# Designing a nanobody against ferrous iron transport protein A

The target was bacterial ferrous iron transport protein A.

Target sequence: MKSLKESKCGETVTVQKLLGEGALKRRIMDMGITKGTSVYIRKVAPLGDPVEITVRGYELSIRKGDAENILVG

Starting nanobody (numbered sequentially, not by an antibody scheme): EVQLVESGGGLVQPGGSLRLSCAASGGTFSIIMMGWFRQAPGKEREFVAAILLRYGYTAYADSVKGRFTISADNSKNTAYLQMNSLKPEDTAVYYCAKRSRNGNDDWGQGTLVTVSS

Backbone model:
């Protein structure tokens, strides 16, 4: 099981589990990133930060530190 | 029942500016995100901008970055979209959307923006 950080541009992945605690996890969930949700990887910036995604129609930027806490399959 | 009311649309010349407003009313749950989408004739609805109300984080479609600014007044459950340097390709019906803590998305009925000479 990999994280969103290891996902490649053009992939569509499904959220399997959120790691982390407290405000970080709540922020991720508030972005609509929850178990069972499909996430499309639009772009990955040169240093892997940020990861640009589409989730439930919203185009969001996810920092590397948050992306590491989003397990996908 | 929650209602979203968009306002501020209209006809404007290329290079002009408009400010859209979206007010949530009619009984509300905790709103966590508000956004704007648009749909031009014959095209699919596309994302424009979003704001996470609690955190103040914003996101924009590449086509509007640097020209559009989303903001919100959390005390009024209202989001705004400031649109500068408008182009004919920005012509569309603009829809406000909100996401509540229960995960549900709700949509407004739209406001028409026409950018034309």
């Amino acid at each position: 099981m990999k994280s969103l950080k290891e996902s490649k541009c053009g992939e569509t992945v499904t959220v399997q589990k959120l790691l982390g605690e407290g405000a970080l996890k709540r922020r991720i969930m508030d972005m609509g990133i929850t178990k069972g949700t499909s996430v499309y990887i639009r772009k990955v910036a040169p240093l892997g930060d940020p990861v640009e995604i589409t989730v439930r129609g919203y185009e969001l930027s996810i920092r590397k530190g948050d992306a590491e806490n989003i397990l996908v399959g | 029942e929650v209602q979203l009311v968009e306002s501020g649309g209209g006809l404007v010349q290329p290079g002009g500016s408009l400010r859209l407003s979206c007010a949530a009313s009619g009984g509300t749950f905790s709103i966590i995100m508000m956004g704007w989408f648009r749909q031009a004739p014959g095209k699919e609805r596309e994302f424009v901008a979003a704001i996470l109300l609690r955190y103040g984080y914003t996101a924009y479609a590449d086509s509007v970055k640097g020209r559009f600014t989303i903001s919100a007044d959390n005390s009024k459950n209202t989001a705004y979209l400031q649109m500068n340097s408008l182009k004919p390709e920005d012509t569309a019906v603009y829809y406000c959307a909100k996401r509540s803590r229960n995960g549900n998305d709700d949509w407004g009925q739209g406001t028409l923006v026409t950018v034309s000479s």

Every binding outcome here rests on computed assessments of predicted structures, with nothing measured.

## 1. D105E

The swap D105E, in the binder's CDR3, was predicted to diminish binding greatly, so the starting design remained the incumbent. D105 had formed a salt bridge with target R56. Glutamate kept the charge while reaching farther, which may have suited this design's geometry poorly, but the variant could not be reliably placed on the target.

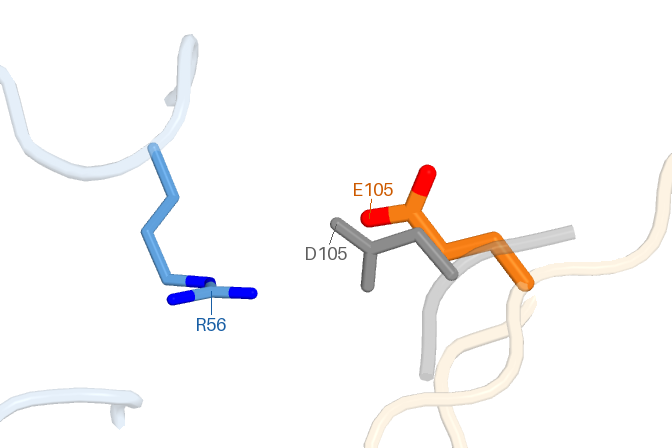
D105E beside target R56, with the old side chain gray, the new one orange and the target's residues blue. Each close-up shows one of several predicted models, with close polar atoms joined by dashes; a bond that most other predictions lack is treated as absent in the text.

## 2. R99Y

Computed binding went down sharply with R99Y. This CDR3 arginine had rested against target R56 and Y58, despite sharing the charge of R56. Tyrosine removed that potential repulsion, yet no dependable complex emerged, leaving the loss unexplained.

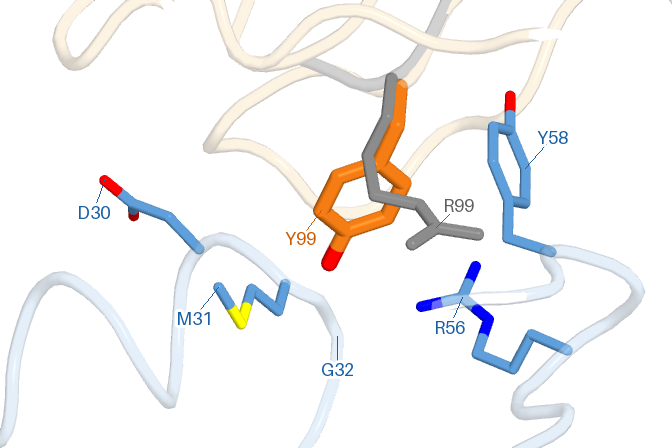
R99Y laid onto the earlier design's pose, with target D30, M31, G32, R56 and Y58.

## 3. L52H

In CDR2, L52H was predicted to be severely damaging. Leucine had lain against target D30 and M31, whereas the histidine design had no clear binding arrangement. A polar ring was probably a poor substitute for an aliphatic side chain beside methionine.

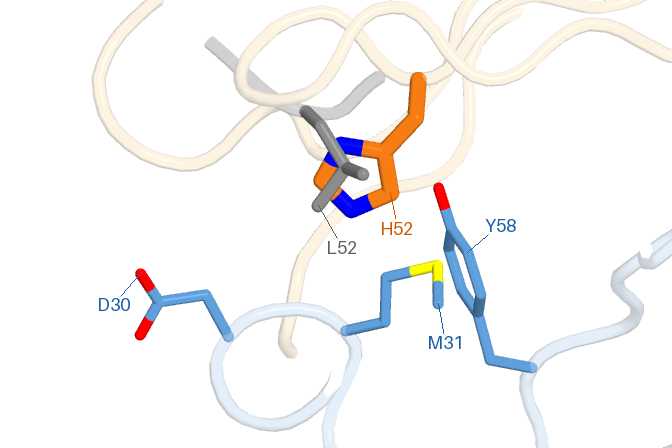
L52H with target D30, M31 and Y58.

## 4. Y55D

Y55D was predicted to boost binding, and this design became the incumbent. The CDR2 tyrosine had leaned on R27 and D30 of a target helix. Aspartate instead made a salt bridge with R27, suggesting that a complementary charge was worth more here than an aromatic surface.

Elsewhere, binder R54 gained contact with target R26 and a salt bridge to D30, and binder R99 gained a hydrogen bond to the backbone of target M31. Binder M33 lost its contact with that methionine.

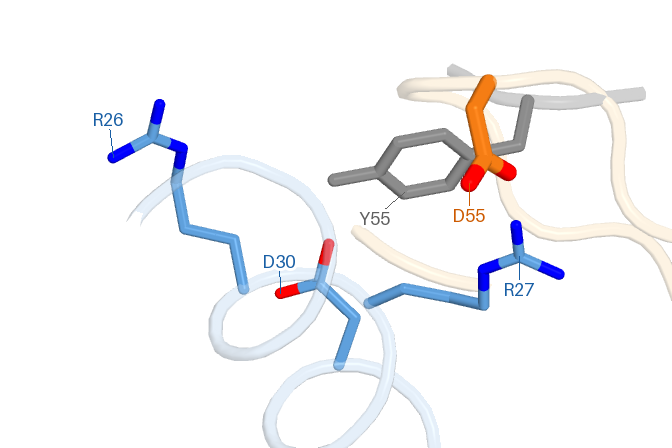
Y55D with target R26, R27 and D30.

## 5. L52Y

With L52Y, computed binding fell far below that of the new incumbent. The leucine's contacts with target D30 and M31 gave way to an uncertain placement of the binder. Histidine and tyrosine had both fared badly, so this site appeared to prefer leucine's shape and nonpolar character to a ring with polar atoms.

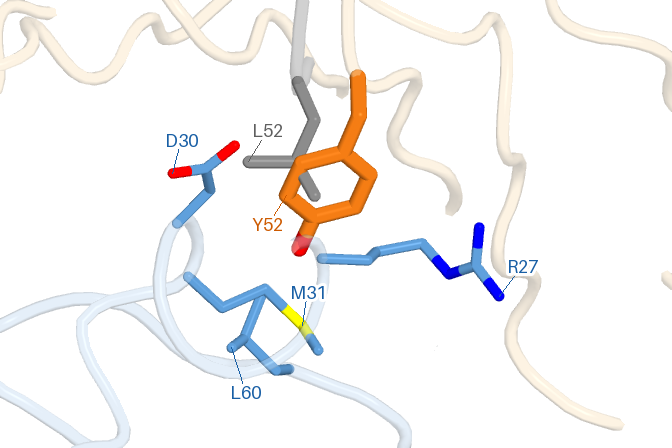
L52Y with target R27, D30, M31 and L60.

## 6. D105E

Tried with D55 now present, D105E was predicted to be tolerated, leaving the incumbent in place. The salt bridge from binder D105 to target R56 disappeared, and glutamate only grazed target R56 and Y58. That bridge therefore seemed dispensable here, although the same swap had been very costly in the starting design. A swap's effect can depend on the surrounding sequence.

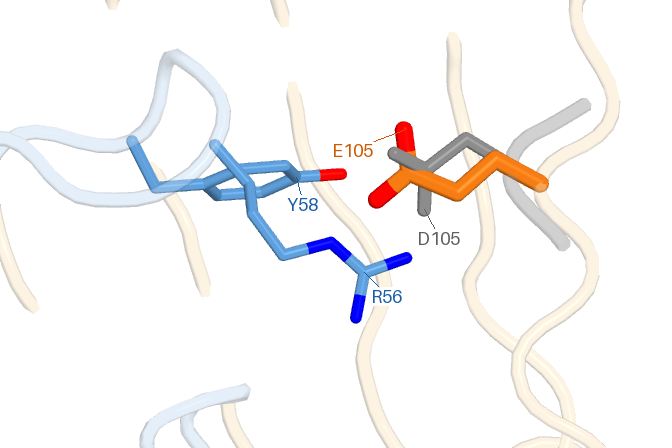
D105E with target R56 and Y58.

## 7. R99V

R99V was predicted to diminish binding. Arginine had hydrogen-bonded to the backbone of target M31 and lain along target R56 and Y58, while valine retained only the Y58 contact. Losing that reach and hydrogen bond apparently outweighed any relief from the neighboring positive charges.

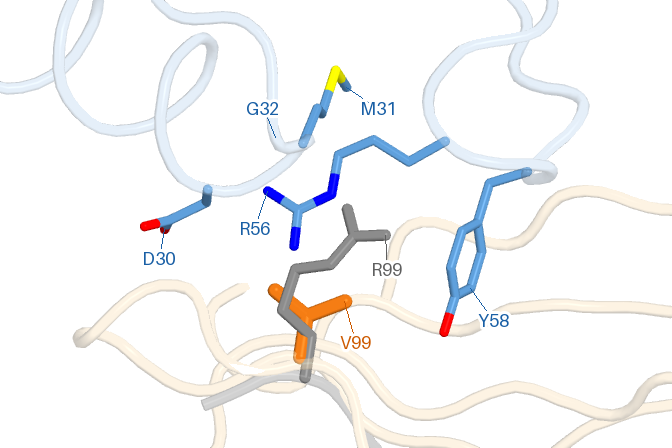
R99V with target D30, M31, G32, R56 and Y58.

## 8. D55E/D105L

The pair D55E/D105L sent computed binding down steeply. Binder D55 and D105 had formed salt bridges with target R27 and R56, respectively. One swap lengthened an acid and the other removed a charge, but with both made together and no trustworthy complex, neither could be singled out.

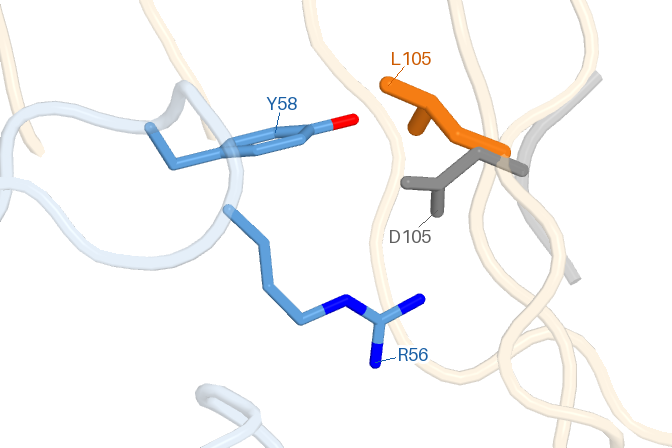
D105L laid onto the earlier design's pose, with target R56 and Y58.

## 9. G103Q

Computed binding went up with G103Q, which joined Y55D in the incumbent. The CDR3 glycine had offered only a hydrogen bond from its backbone to target R56. Glutamine preserved it and added side-chain hydrogen bonds to R56 and the backbone of target M29. The gain plausibly came from a long, neutral amide reaching polar partners that glycine could not.

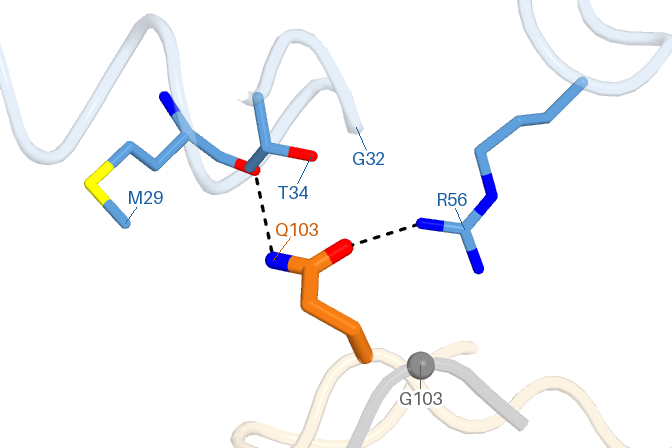
G103Q with target M29, G32, T34 and R56.

## 10. I32T

The CDR1 swap I32T was predicted to be advantageous and was carried forward. Both side chains sat against target D30, but the smaller, more polar threonine may have been a better neighbor for an acid. The benefit could also have been indirect, since binder M33 regained contact with target M31, and binder R99 settled against target G32 and Y58.

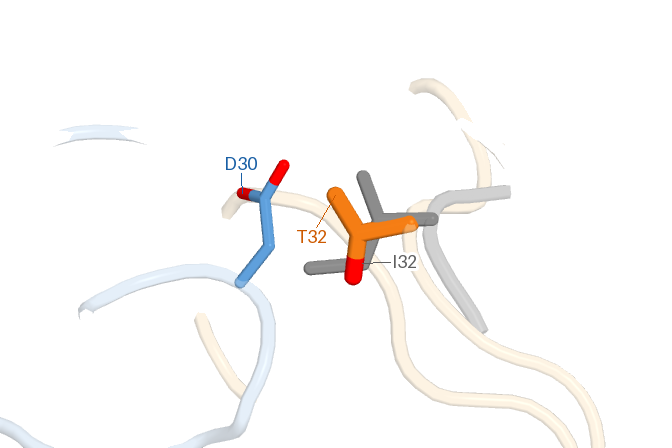
I32T with target D30.

## 11. F29S/S30P

F29S/S30P left computed binding about level and was not kept. Neither CDR1 position touched the target consistently, before or after. Binder L52 and R54 picked up contacts with target R27, without evident benefit.

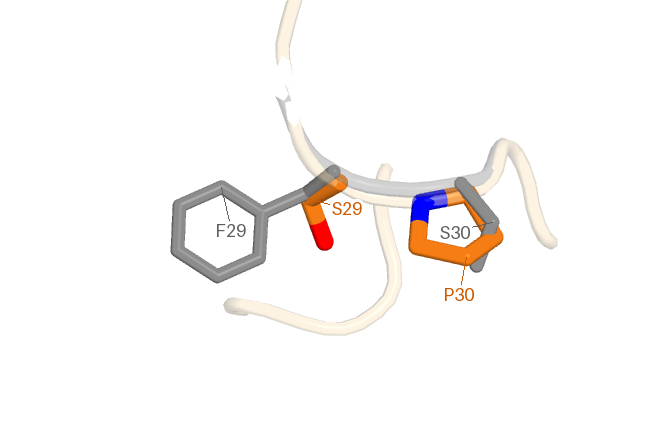
F29S/S30P, with no target residue near enough to draw.

## 12. N104K

N104K was predicted to be tolerated, and the incumbent stood. Neither asparagine nor lysine made lasting contact with the target from this CDR3 position, which probably explained why the added charge mattered little.

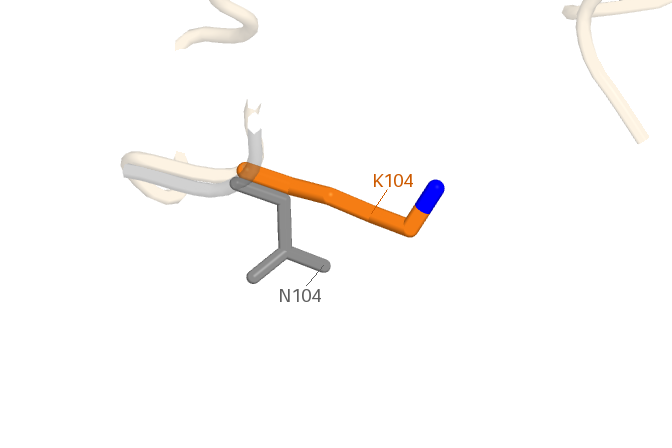
N104K, with no target residue within drawing range.

## 13. L52N/R54F

Together, L52N/R54F were predicted to diminish binding drastically. Binder L52 had contacted target D30 and M31, and binder R54 had rested on target R26. The variant found no convincing placement. This agreed with the earlier sensitivity of L52, although the phenylalanine could also have contributed.

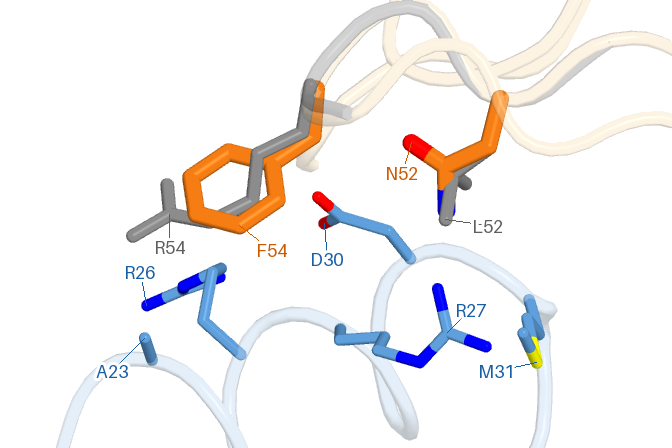
L52N/R54F laid onto the earlier design's pose, with target A23, R26, R27, D30 and M31.

## 14. R54E

The charge reversal R54E brought computed binding down. Where arginine had simply touched target R26, glutamate formed a salt bridge with it, but also placed a negative charge near target D30. That repulsion may have outweighed the bridge. Even a new hydrogen bond from binder T32 to the D30 backbone and a salt bridge from binder R101 to D30 did not compensate.

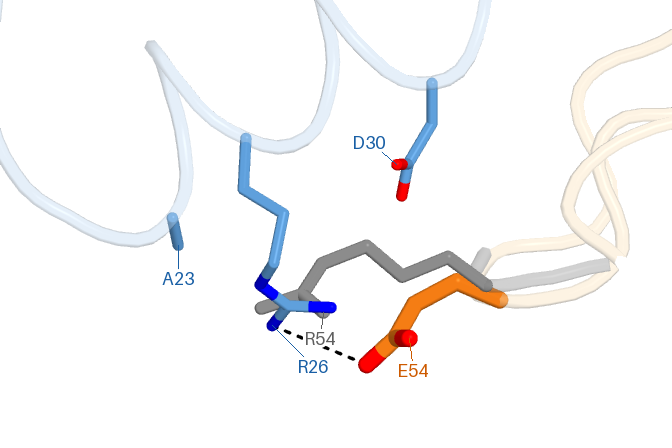
R54E with target A23, R26 and D30.

## 15. T32S/Q103G

T32S/Q103G was predicted to be damaging. Serine kept the contact with target D30 and added a hydrogen bond to its backbone. Glycine retained its backbone bond to target R56 but surrendered glutamine's side-chain bonds to target M29 and R56 and its contact with T34. Reversing the earlier gain at binder position 103 was the likelier cause, though this design did not separate the swaps.

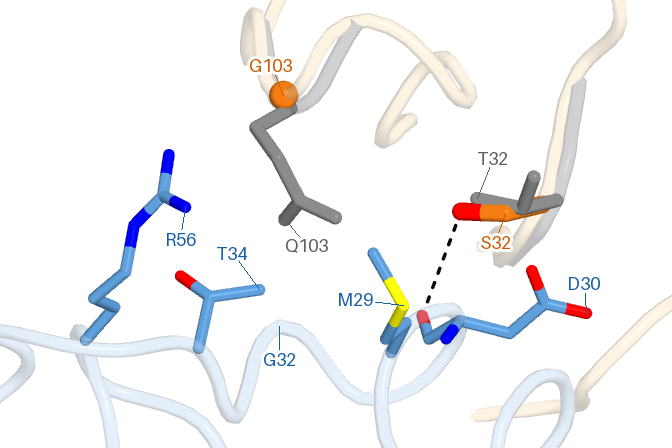
T32S/Q103G with target M29, D30, G32, T34 and R56.

## 16. S30P/M34W

Computed binding rose with S30P/M34W, and both CDR1 swaps entered the incumbent. Neither original residue had steadily contacted the target. Proline did not either, and tryptophan only brushed target Y58.

Binder L52 and R54 gained contacts with target R27, but these had also appeared with F29S/S30P without benefit. The contacts thus did not explain the improvement. A change in loop shape or support was possible, but neither swap was tested alone.

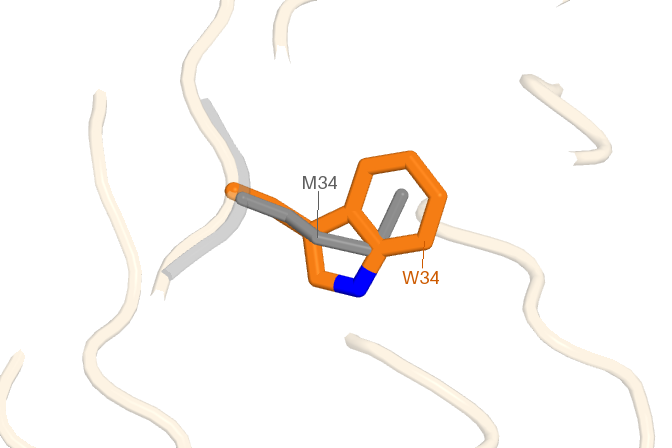
M34W, with no target residue close enough to be shown.

## 17. M33H

M33H was predicted to be highly damaging. Binder M33 had nestled against target M31 and Y58, and with histidine the complex could not be modelled reliably. A flexible, nonpolar chain probably fitted these hydrophobic neighbors better than a rigid, polar ring.

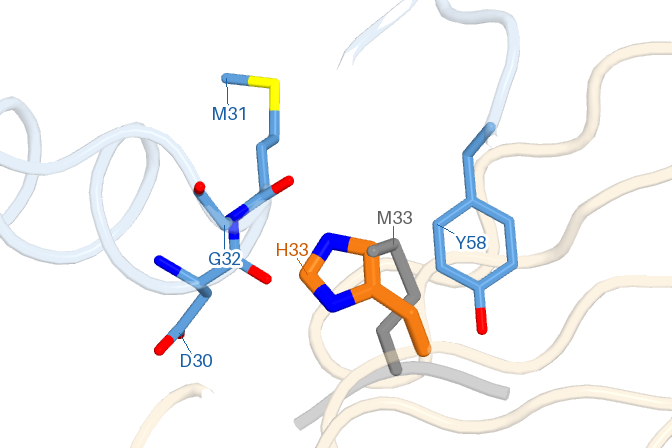
M33H with target D30, M31, G32 and Y58.

## 18. R99Y

On this incumbent, R99Y left computed binding essentially unchanged and was not adopted. Tyrosine gave up arginine's hydrogen bond to the target M31 backbone and its Y58 contact, but removed the like-charge pairing and lay against target D30, M31, G32 and R56.

Binder T32 gained a hydrogen bond to the target D30 backbone, and binder R101 met target M29 and D30. Meanwhile, binder Q103 lost its links to target M29 and T34, and binder A59 left target L60. These changes seemed to cancel, in contrast to the large predicted loss from R99Y in the starting design.

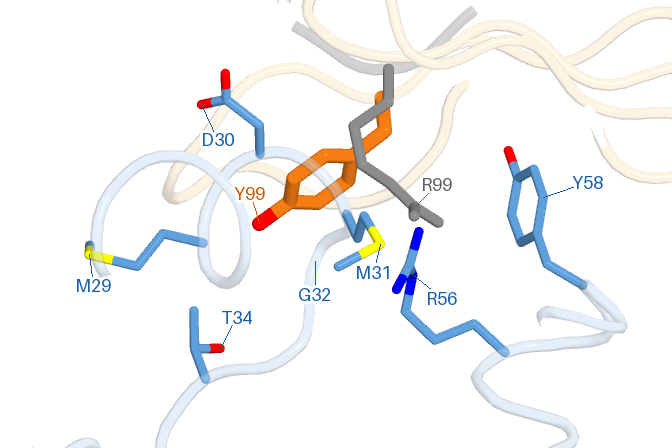
R99Y with target M29, D30, M31, G32, T34, R56 and Y58.

## 19. Y57K

Computed binding dropped heavily with Y57K. The CDR2 tyrosine had hydrogen-bonded to the backbone of target S61, in a strand, while the lysine design yielded no well-defined complex. Losing that bond, losing the ring or adding a charge could each have been responsible.

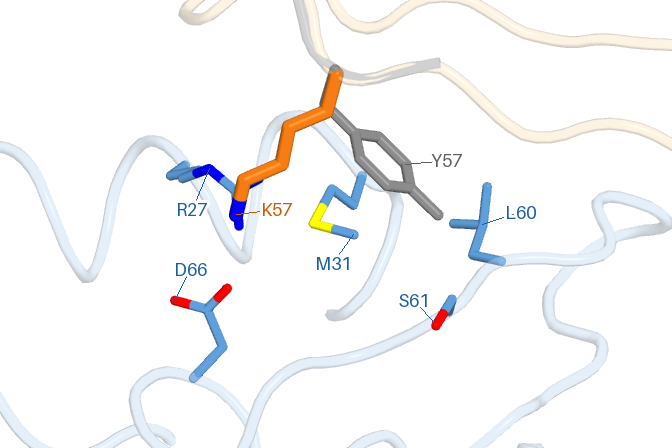
Y57K laid onto the earlier design's pose, with target R27, M31, L60, S61 and D66.

## What the predictions favor

The best design was design 16, which carried S30P/I32T/M34W/Y55D/G103Q. Its interface was confidently modelled, and its computed binding was far above that of the start.

Final sequence: EVQLVESGGGLVQPGGSLRLSCAASGGTFPITMWGWFRQAPGKEREFVAAILLRDGYTAYADSVKGRFTISADNSKNTAYLQMNSLKPEDTAVYYCAKRSRNQNDDWGQGTLVTVSS

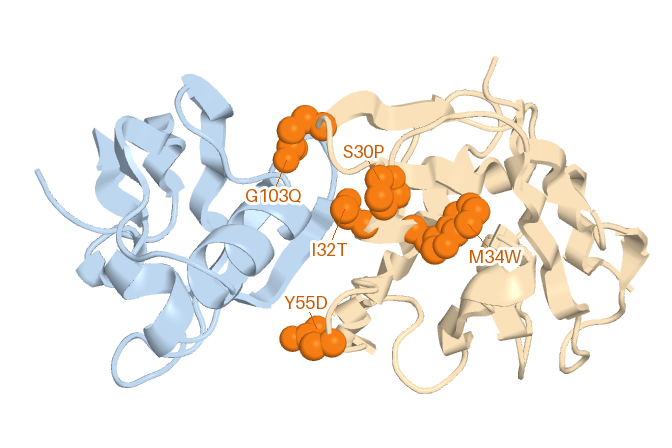
The final complex, with the target pale blue, the binder pale orange and the side chains that differ from the start as orange spheres.

The predictions favored nonpolar cover for target M31 and Y58, particularly from methionine at binder position 33 and leucine at 52. Binder F37, F47, A50 and A59, never varied, covered the target stretch from G57 to L60. Beside them, tyrosine at binder position 57 reached the target S61 backbone.

Around this patch, the favored side chains were polar. Along the target helix, the binder did best with a short acid at 55 for target R27, arginine at 54 and threonine at 32 for target D30. In CDR3, glutamine at 103 linked target M29 and R56, and aspartate at 105 paired with R56. Binder position 99 favored a large side chain, with arginine more dependable than tyrosine.

The predictions argued against polar rings at binder positions 33 and 52, glutamate at 54, lysine at 57 and valine at 99. D105E and R99Y were tolerated only in improved backgrounds and offered no predicted gain even there.